Researcher: What surface does this binder cover, and what is it up against?

Modeller: A mixed one. Strands, helices and loops of the target together form a patch with greasy ground, polar side chains and a few charges. The target is a DUF3558 domain-containing protein from Pseudonocardiaceae, and the binder is a 70-residue minibinder. Every structure and outcome we discuss is a likely but unverified prediction from a structural model, not a measurement.

Researcher: Here are the two sequences, each numbered from its first residue.

Target: MSKRAVAGLVTSAVLVLTGCAEDSDGQAEPASEVAAESSEVTPESSDAGELSELPHSGAPAVPNPLPESVLAGDPCDALTPDQVEMVLGAEVEGRASDLNELGPGCHWGNVEQTSAFQVRFHTVMKQGLSASYANAQQQAAHFEAIDSLADFPAVEFNDGSEDTGCQVVVGLADEYAVSIGAELGYDAQAEGQDPCEATVTVAEMVVENLKNNAGG

Starting binder: NKETKKILEKKFDEATKVMFEIEALYNFYFNPIVKGSPYSEEEVRETFETKIKEYKELIKELKKEIKKFH

Modeller: In the starting pose, helix 1 of the binder does most of the work. Its D13 and E14 form salt bridges with the target's R95, and F20 packs on the target's H107, A116, Q118, G181 and A182. Further along, Y26 and N27 meet the target's N135. The loop residue Y39 and helix 2's V44 and T47 lie against the target's E101.

Researcher: Take F20Y in helix 1 plus I59E in helix 2. Is this mutant an upgrade?

Modeller: No, the prediction is more of a sidegrade, so the parent sequence stays. Y20 keeps the target's H107 and Q118 and adds S97, but leaves A116, G181 and A182. I59 has no steady contact, whereas E59 hydrogen-bonds to the target's T164 with E183's like charge nearby. Perhaps gains and losses cancel, as tyrosine is still aromatic.

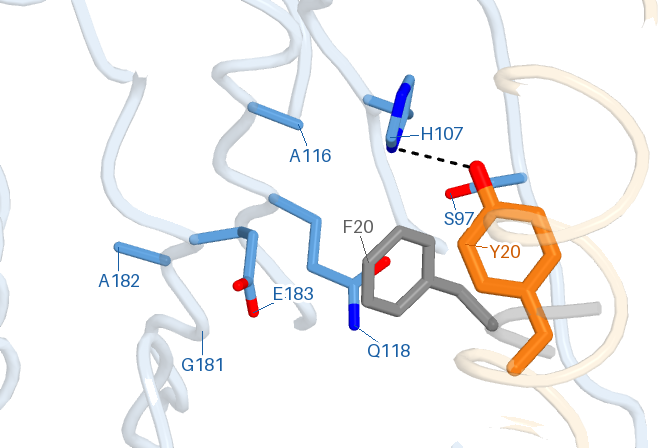
Close-up of F20Y with the target's H107, A116, Q118, G181 and A182; the old side chain is gray, the new one orange and the target blue. Each close-up shows one of several predicted models, with close polar atoms joined by dashes; the text goes by what most predictions agree on, which may be fewer bonds.

Researcher: Next, F12Q plus T16V, both in helix 1. Could you give me your verdict: a help, a hindrance, or neither?

Modeller: A hindrance, by prediction; the parent sequence stands. F12 packs on the target's V111 and T114. Q12 keeps V111 and hydrogen-bonds to the backbone of S115, while residue 16 packs on H107 either way. The pose shifts, and K17's backbone hydrogen bond to the target's Q118 goes. Polar glutamine probably suits V111 less well than phenylalanine, though the two edits aren't separated.

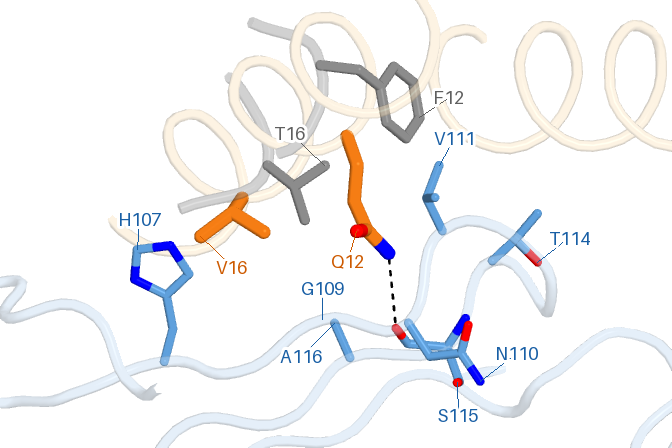
Close-up of F12Q and T16V with the target's H107, V111, T114 and S115.

Researcher: Assuming the K35Y mutant is built, late in helix 1, does it beat the parent sequence at binding?

Modeller: Probably not; it is expected to fall far short, and the edit is dropped. K35 only grazes the target's A48. With Y35, the model settles on no placement worth trusting, so there are no new contacts to read and the contacts can't supply a reason.

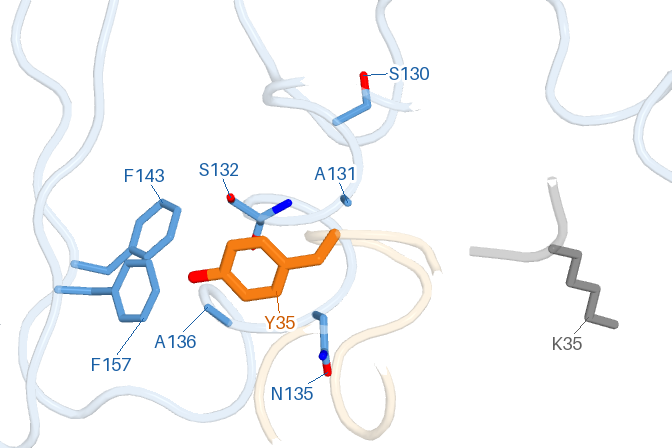
Close-up of K35Y, laid onto the earlier pose, with the target's S132, N135, A136 and F157.

Researcher: N27F plus P32K, both in helix 1: a gain or a loss for binding?

Modeller: A gain, by prediction, and both edits carry forward into a new parent sequence. N27 makes a backbone hydrogen bond to the target's N135 and packs on F157. F27 keeps F157, adds packing on A136 and Q139, and pairs backbone to backbone with A136. Residue 32 has no steady contact before or after. The larger, greasier side chain at 27 plausibly helps, but P32K's share is unknown.

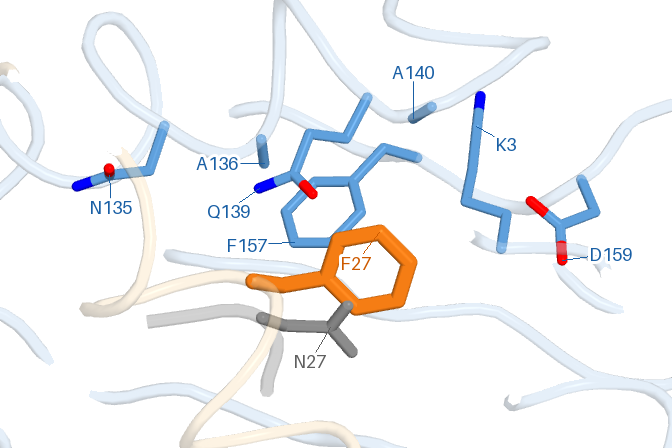
Close-up of N27F with the target's N135, A136, Q139, A140 and F157.

Researcher: On that new parent, is E14K plus Y29Q, again in helix 1, an upgrade?

Modeller: No, a large downgrade is predicted, and neither edit is kept. E14's salt bridge with the target's R95 disappears, and K14 finds no steady contact. Y29 packs on the target's E101, L102 and M125, while Q29 merely brushes N135. The whole pose differs. Swapping a negative charge for a positive one beside R95 is a likely problem, but this mutant can't say which edit costs more.

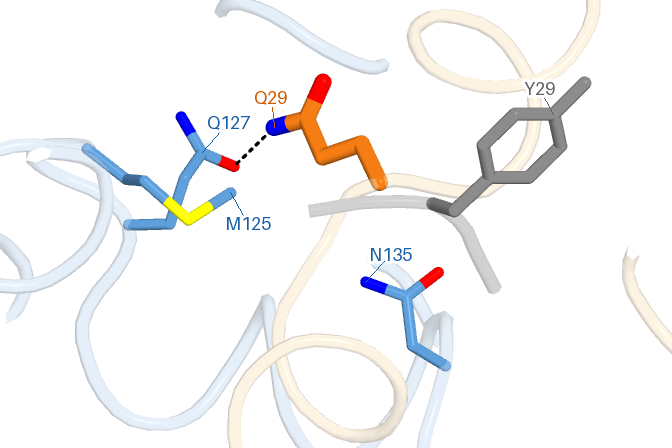
Close-up of Y29Q, the old binder laid onto the new pose, with the target's M125, Q127 and N135.

Researcher: What's your verdict on E23W in helix 1 plus Y39A in the loop: help, hindrance or neither?

Modeller: A hindrance, the model suggests, so the parent sequence holds. E23 only skims the target's V6, V10 and Q167, and W23 has no steady contact at all. Y39 packs on the target's N100, E101 and V124; A39 just touches E101. Alanine's small side chain probably covers too little there, though W23 may share the blame.

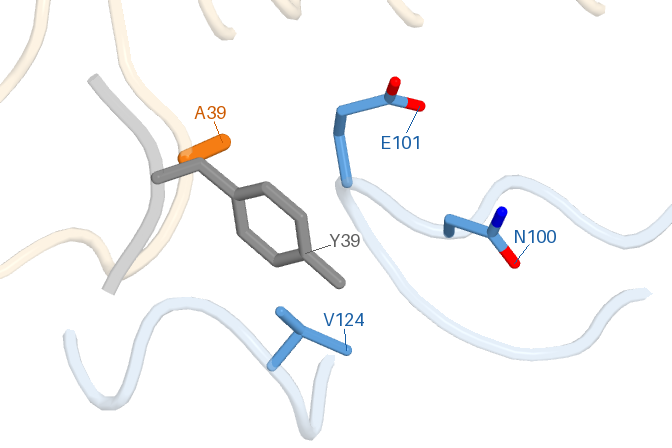
Close-up of Y39A with the target's N100, E101 and V124.

Researcher: Suppose E9A in helix 1 and V44T in helix 2 are built together. Does that mutant beat the parent sequence?

Modeller: Probably not; it is predicted to fall far short, and both edits are discarded. A9 still packs on the target's V111, as E9 does. V44 packs on the target's E101, which T44 scarcely reaches. As the pose shifts, Y26 loses the target's V6 and N31 loses its backbone hydrogen bond to N135. These changes look too modest to explain so large a drop.

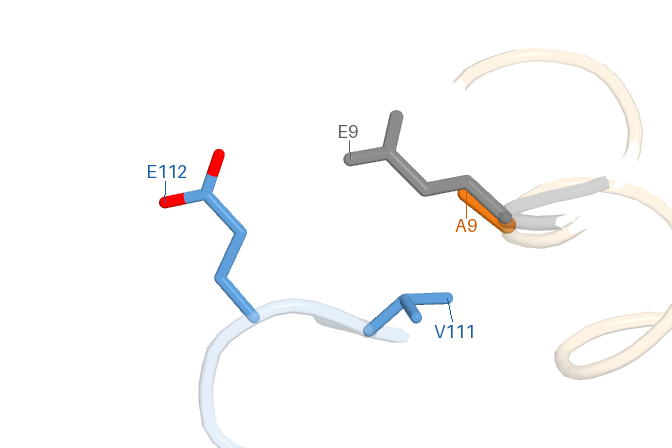
Close-up of E9A with the target's V111 and E112.

Researcher: I33L plus V34I, side by side in helix 1: gain or loss?

Modeller: Neither one, by prediction, and the parent sequence stays. I33 lightly touches the target's L51, while L33 lightly touches H56, Q127 and A134. V34 packs on the target's M125, a contact I34 gives up. Both edits trade one greasy side chain for another, which may be why so little changes.

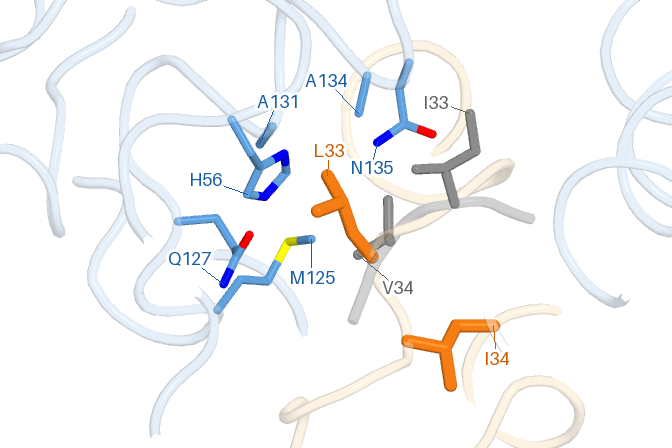
Close-up of I33L and V34I, the old binder laid onto the new pose, with the target's H56, M125, Q127 and A134.

Researcher: Is E21D in helix 1 plus F48L in helix 2 an upgrade?

Modeller: No, a downgrade is predicted, and the parent sequence stays. D21 keeps E21's hydrogen bond to the target's S97 and its packing on L99, and even adds a salt bridge with R120. F48 packs on the target's M1 and A35, but L48 has no steady contact. Losing that aromatic packing may outweigh the new salt bridge, though the edits arrive together.

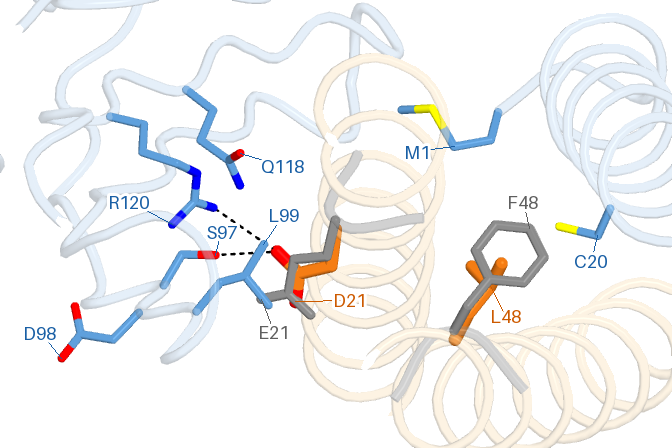
Close-up of E21D and F48L with the target's M1, S97, L99 and R120.

Researcher: Now Y29Q by itself. Help, hindrance or neither?

Modeller: A serious hindrance, by prediction, and it isn't kept. Y29 again gives up the target's E101, L102 and M125. Q29 packs on N135 and hydrogen-bonds to Q139 in a different pose. Those polar contacts don't seem to replace the aromatic ring's packing. So this edit alone is enough for a large predicted loss, which leaves E14K's part in the earlier pair open.

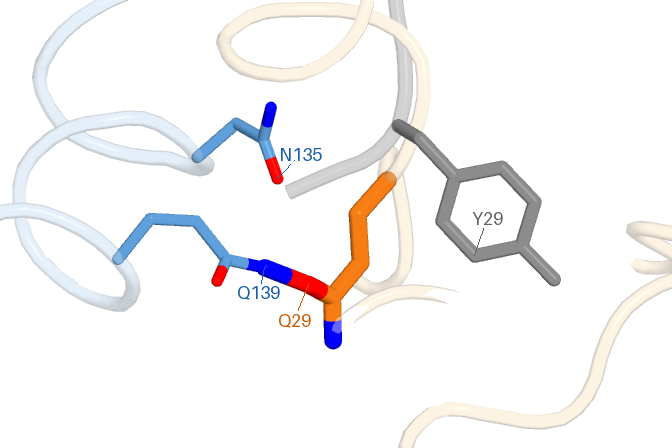
Close-up of Y29Q as a single edit, the old binder laid onto the new pose, with the target's N135 and Q139.

Researcher: Assuming N31T is built, also in helix 1, does it beat the parent sequence?

Modeller: Probably not; the two are expected to be about even, so the parent sequence stays. N31 packs on the target's N135, makes a backbone hydrogen bond to it, and hydrogen-bonds to Q138. T31 only grazes N135, and F27's backbone pairing with A136 goes too. The lost contacts would suggest a penalty, so they don't explain the tie.

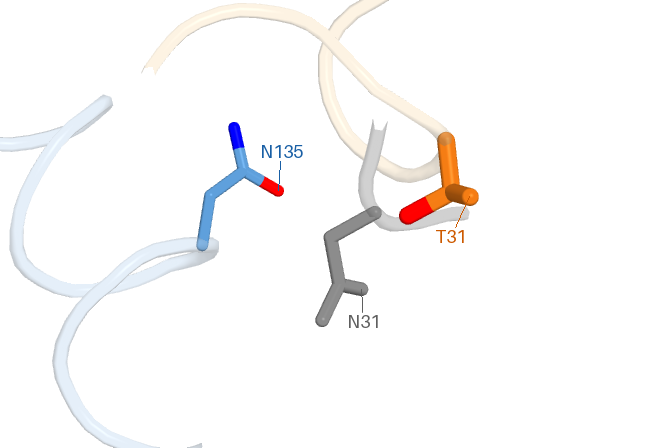
Close-up of N31T, the old binder laid onto the new pose, with the target's N135.

Researcher: K17E in helix 1 plus F48I in helix 2: a gain or a loss?

Modeller: A large loss, by prediction, and neither edit is carried on. K17 sits near the like charge of the target's R95, yet packs on R95, S97 and H107 and hydrogen-bonds to A96 and Q118. E17 has no steady contact. F48's packing on the target's M1 and A35 gives way to I48 packing on Q139. The pose is different, so the opposite charge at 17 evidently doesn't secure a partnership with R95.

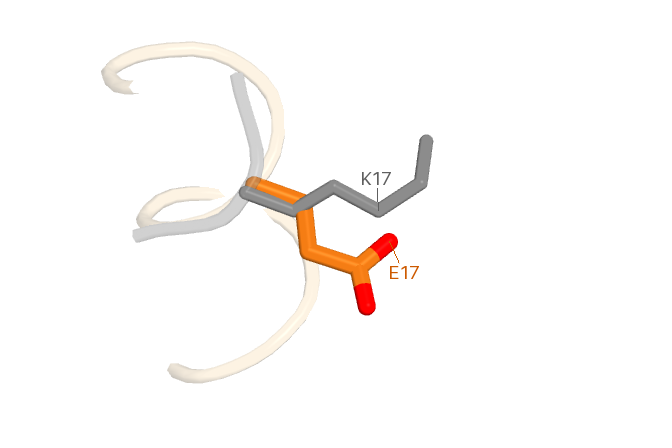
Close-up of K17E, the old binder laid onto the new pose, with no target residue near enough to be drawn.

Researcher: Is K32A in helix 1 plus R45A in helix 2 an upgrade?

Modeller: No, a downgrade, the model predicts, and K32 and R45 remain. K32 has no steady contact and A32 just grazes the target's N135; R45's light touch on A36 vanishes. Meanwhile F20 gains the target's H107 but loses G181 and A182. That lost packing may matter, but nothing here tells the two edits apart.

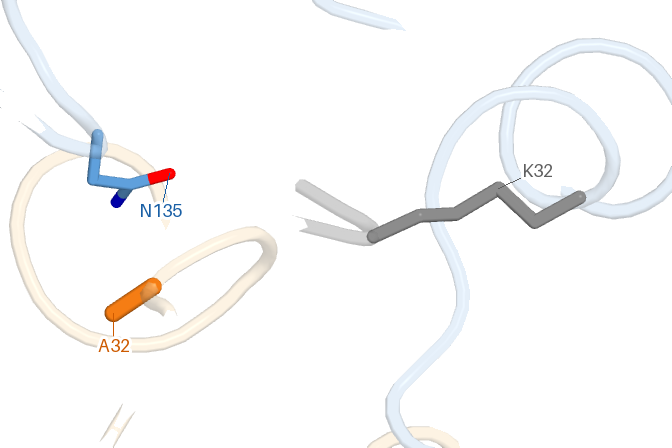
Close-up of K32A, the old binder laid onto the new pose, with the target's N135.

Researcher: What's your verdict on F20V in helix 1?

Modeller: A major hindrance, by prediction, so F20 stays. F20 packs on the target's A116, Q118, G181 and A182. V20 packs only on L99, in a different pose. Valine is smaller and has no ring, so it probably can't fill the same ground.

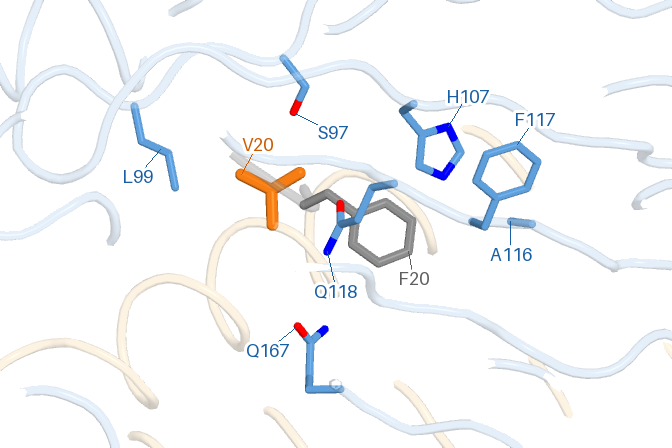
Close-up of F20V with the target's L99, A116, Q118 and H107.

Researcher: If F30R is built, near the middle of the binder's helix 1 contacts with N135, does it beat the parent sequence?

Modeller: Probably not; they're predicted to be about even, and F30 is retained. Both side chains barely meet the target's N135, although N31 loses its packing there as the pose shifts. With so little contact at stake, greasy or charged may make little difference.

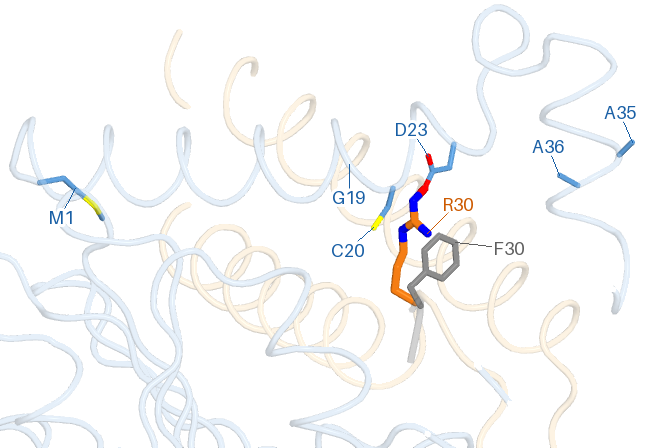
Close-up of F30R with the target's M1, C20, A35 and A36.

Researcher: F12I in helix 1 plus Y55A in helix 2: gain or loss?

Modeller: A gain, by prediction, and both edits enter the new parent sequence. F12 packs on the target's L17, V111 and T114, while I12 keeps only T114. Y55 packs on the target's L9 and A13 and hydrogen-bonds to L9's backbone; A55 has no steady contact. The pose is different, and these lost contacts don't explain the improvement.

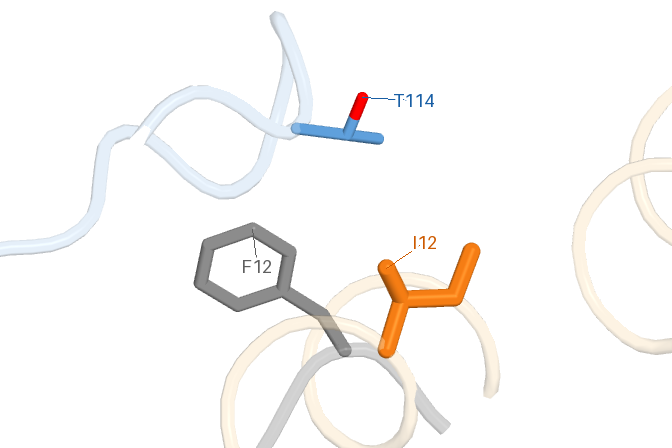
Close-up of F12I, the old binder laid onto the new pose, with the target's T114.

Researcher: With A55 in place, is I12F an upgrade?

Modeller: Yes, a predicted upgrade, and F12 returns in the new parent sequence. I12 packs on the target's T114; F12 packs on V111, T114 and S115. T16 also gains a hydrogen bond to H107. The larger aromatic side chain probably covers this patch better. Together, the two steps leave Y55A as the only net change, so that edit is favored alongside F12.

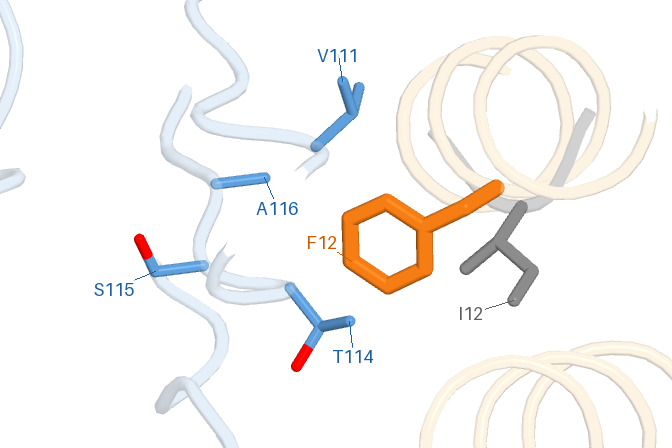
Close-up of I12F with the target's V111, T114, S115 and A116.

Researcher: So which design comes out on top?

Modeller: This one, with N27F, P32K and Y55A relative to the start, and predicted to be far better than it.

Final binder: NKETKKILEKKFDEATKVMFEIEALYFFYFNKIVKGSPYSEEEVRETFETKIKEAKELIKELKKEIKKFH

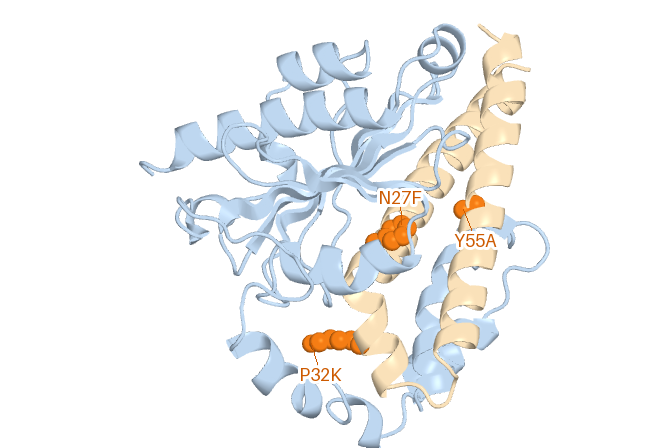
The whole final complex, target pale blue and binder pale orange, with the side chains that differ from the start as orange spheres.

Researcher: What does this target want from a binder, then?

Modeller: The predictions favor a helix with aromatic side chains at 12, 20 and 29. F12 covers the target's V111 and T114, F20 the H107 to A182 ground, and Y29 E101, L102 and M125. Avoid valine at 20 and glutamine at 29; tyrosine at 20 looks tolerable, though it was paired with I59E. F27, against A136, Q139 and F157, is favored too, but its credit is shared with K32.

Acids at 13 and 14 suit the target's R95, and K17 is best left alone, although E14K and K17E each came with another edit. In helix 2, the predictions favor small A55 over tyrosine and keeping F48, the latter with less certainty. K56 and K63 face the target's acids D159, D163 and E183, a sensible charge match that no edit tests. Positions 30 and 31 look forgiving, but tyrosine at 35 is one to avoid.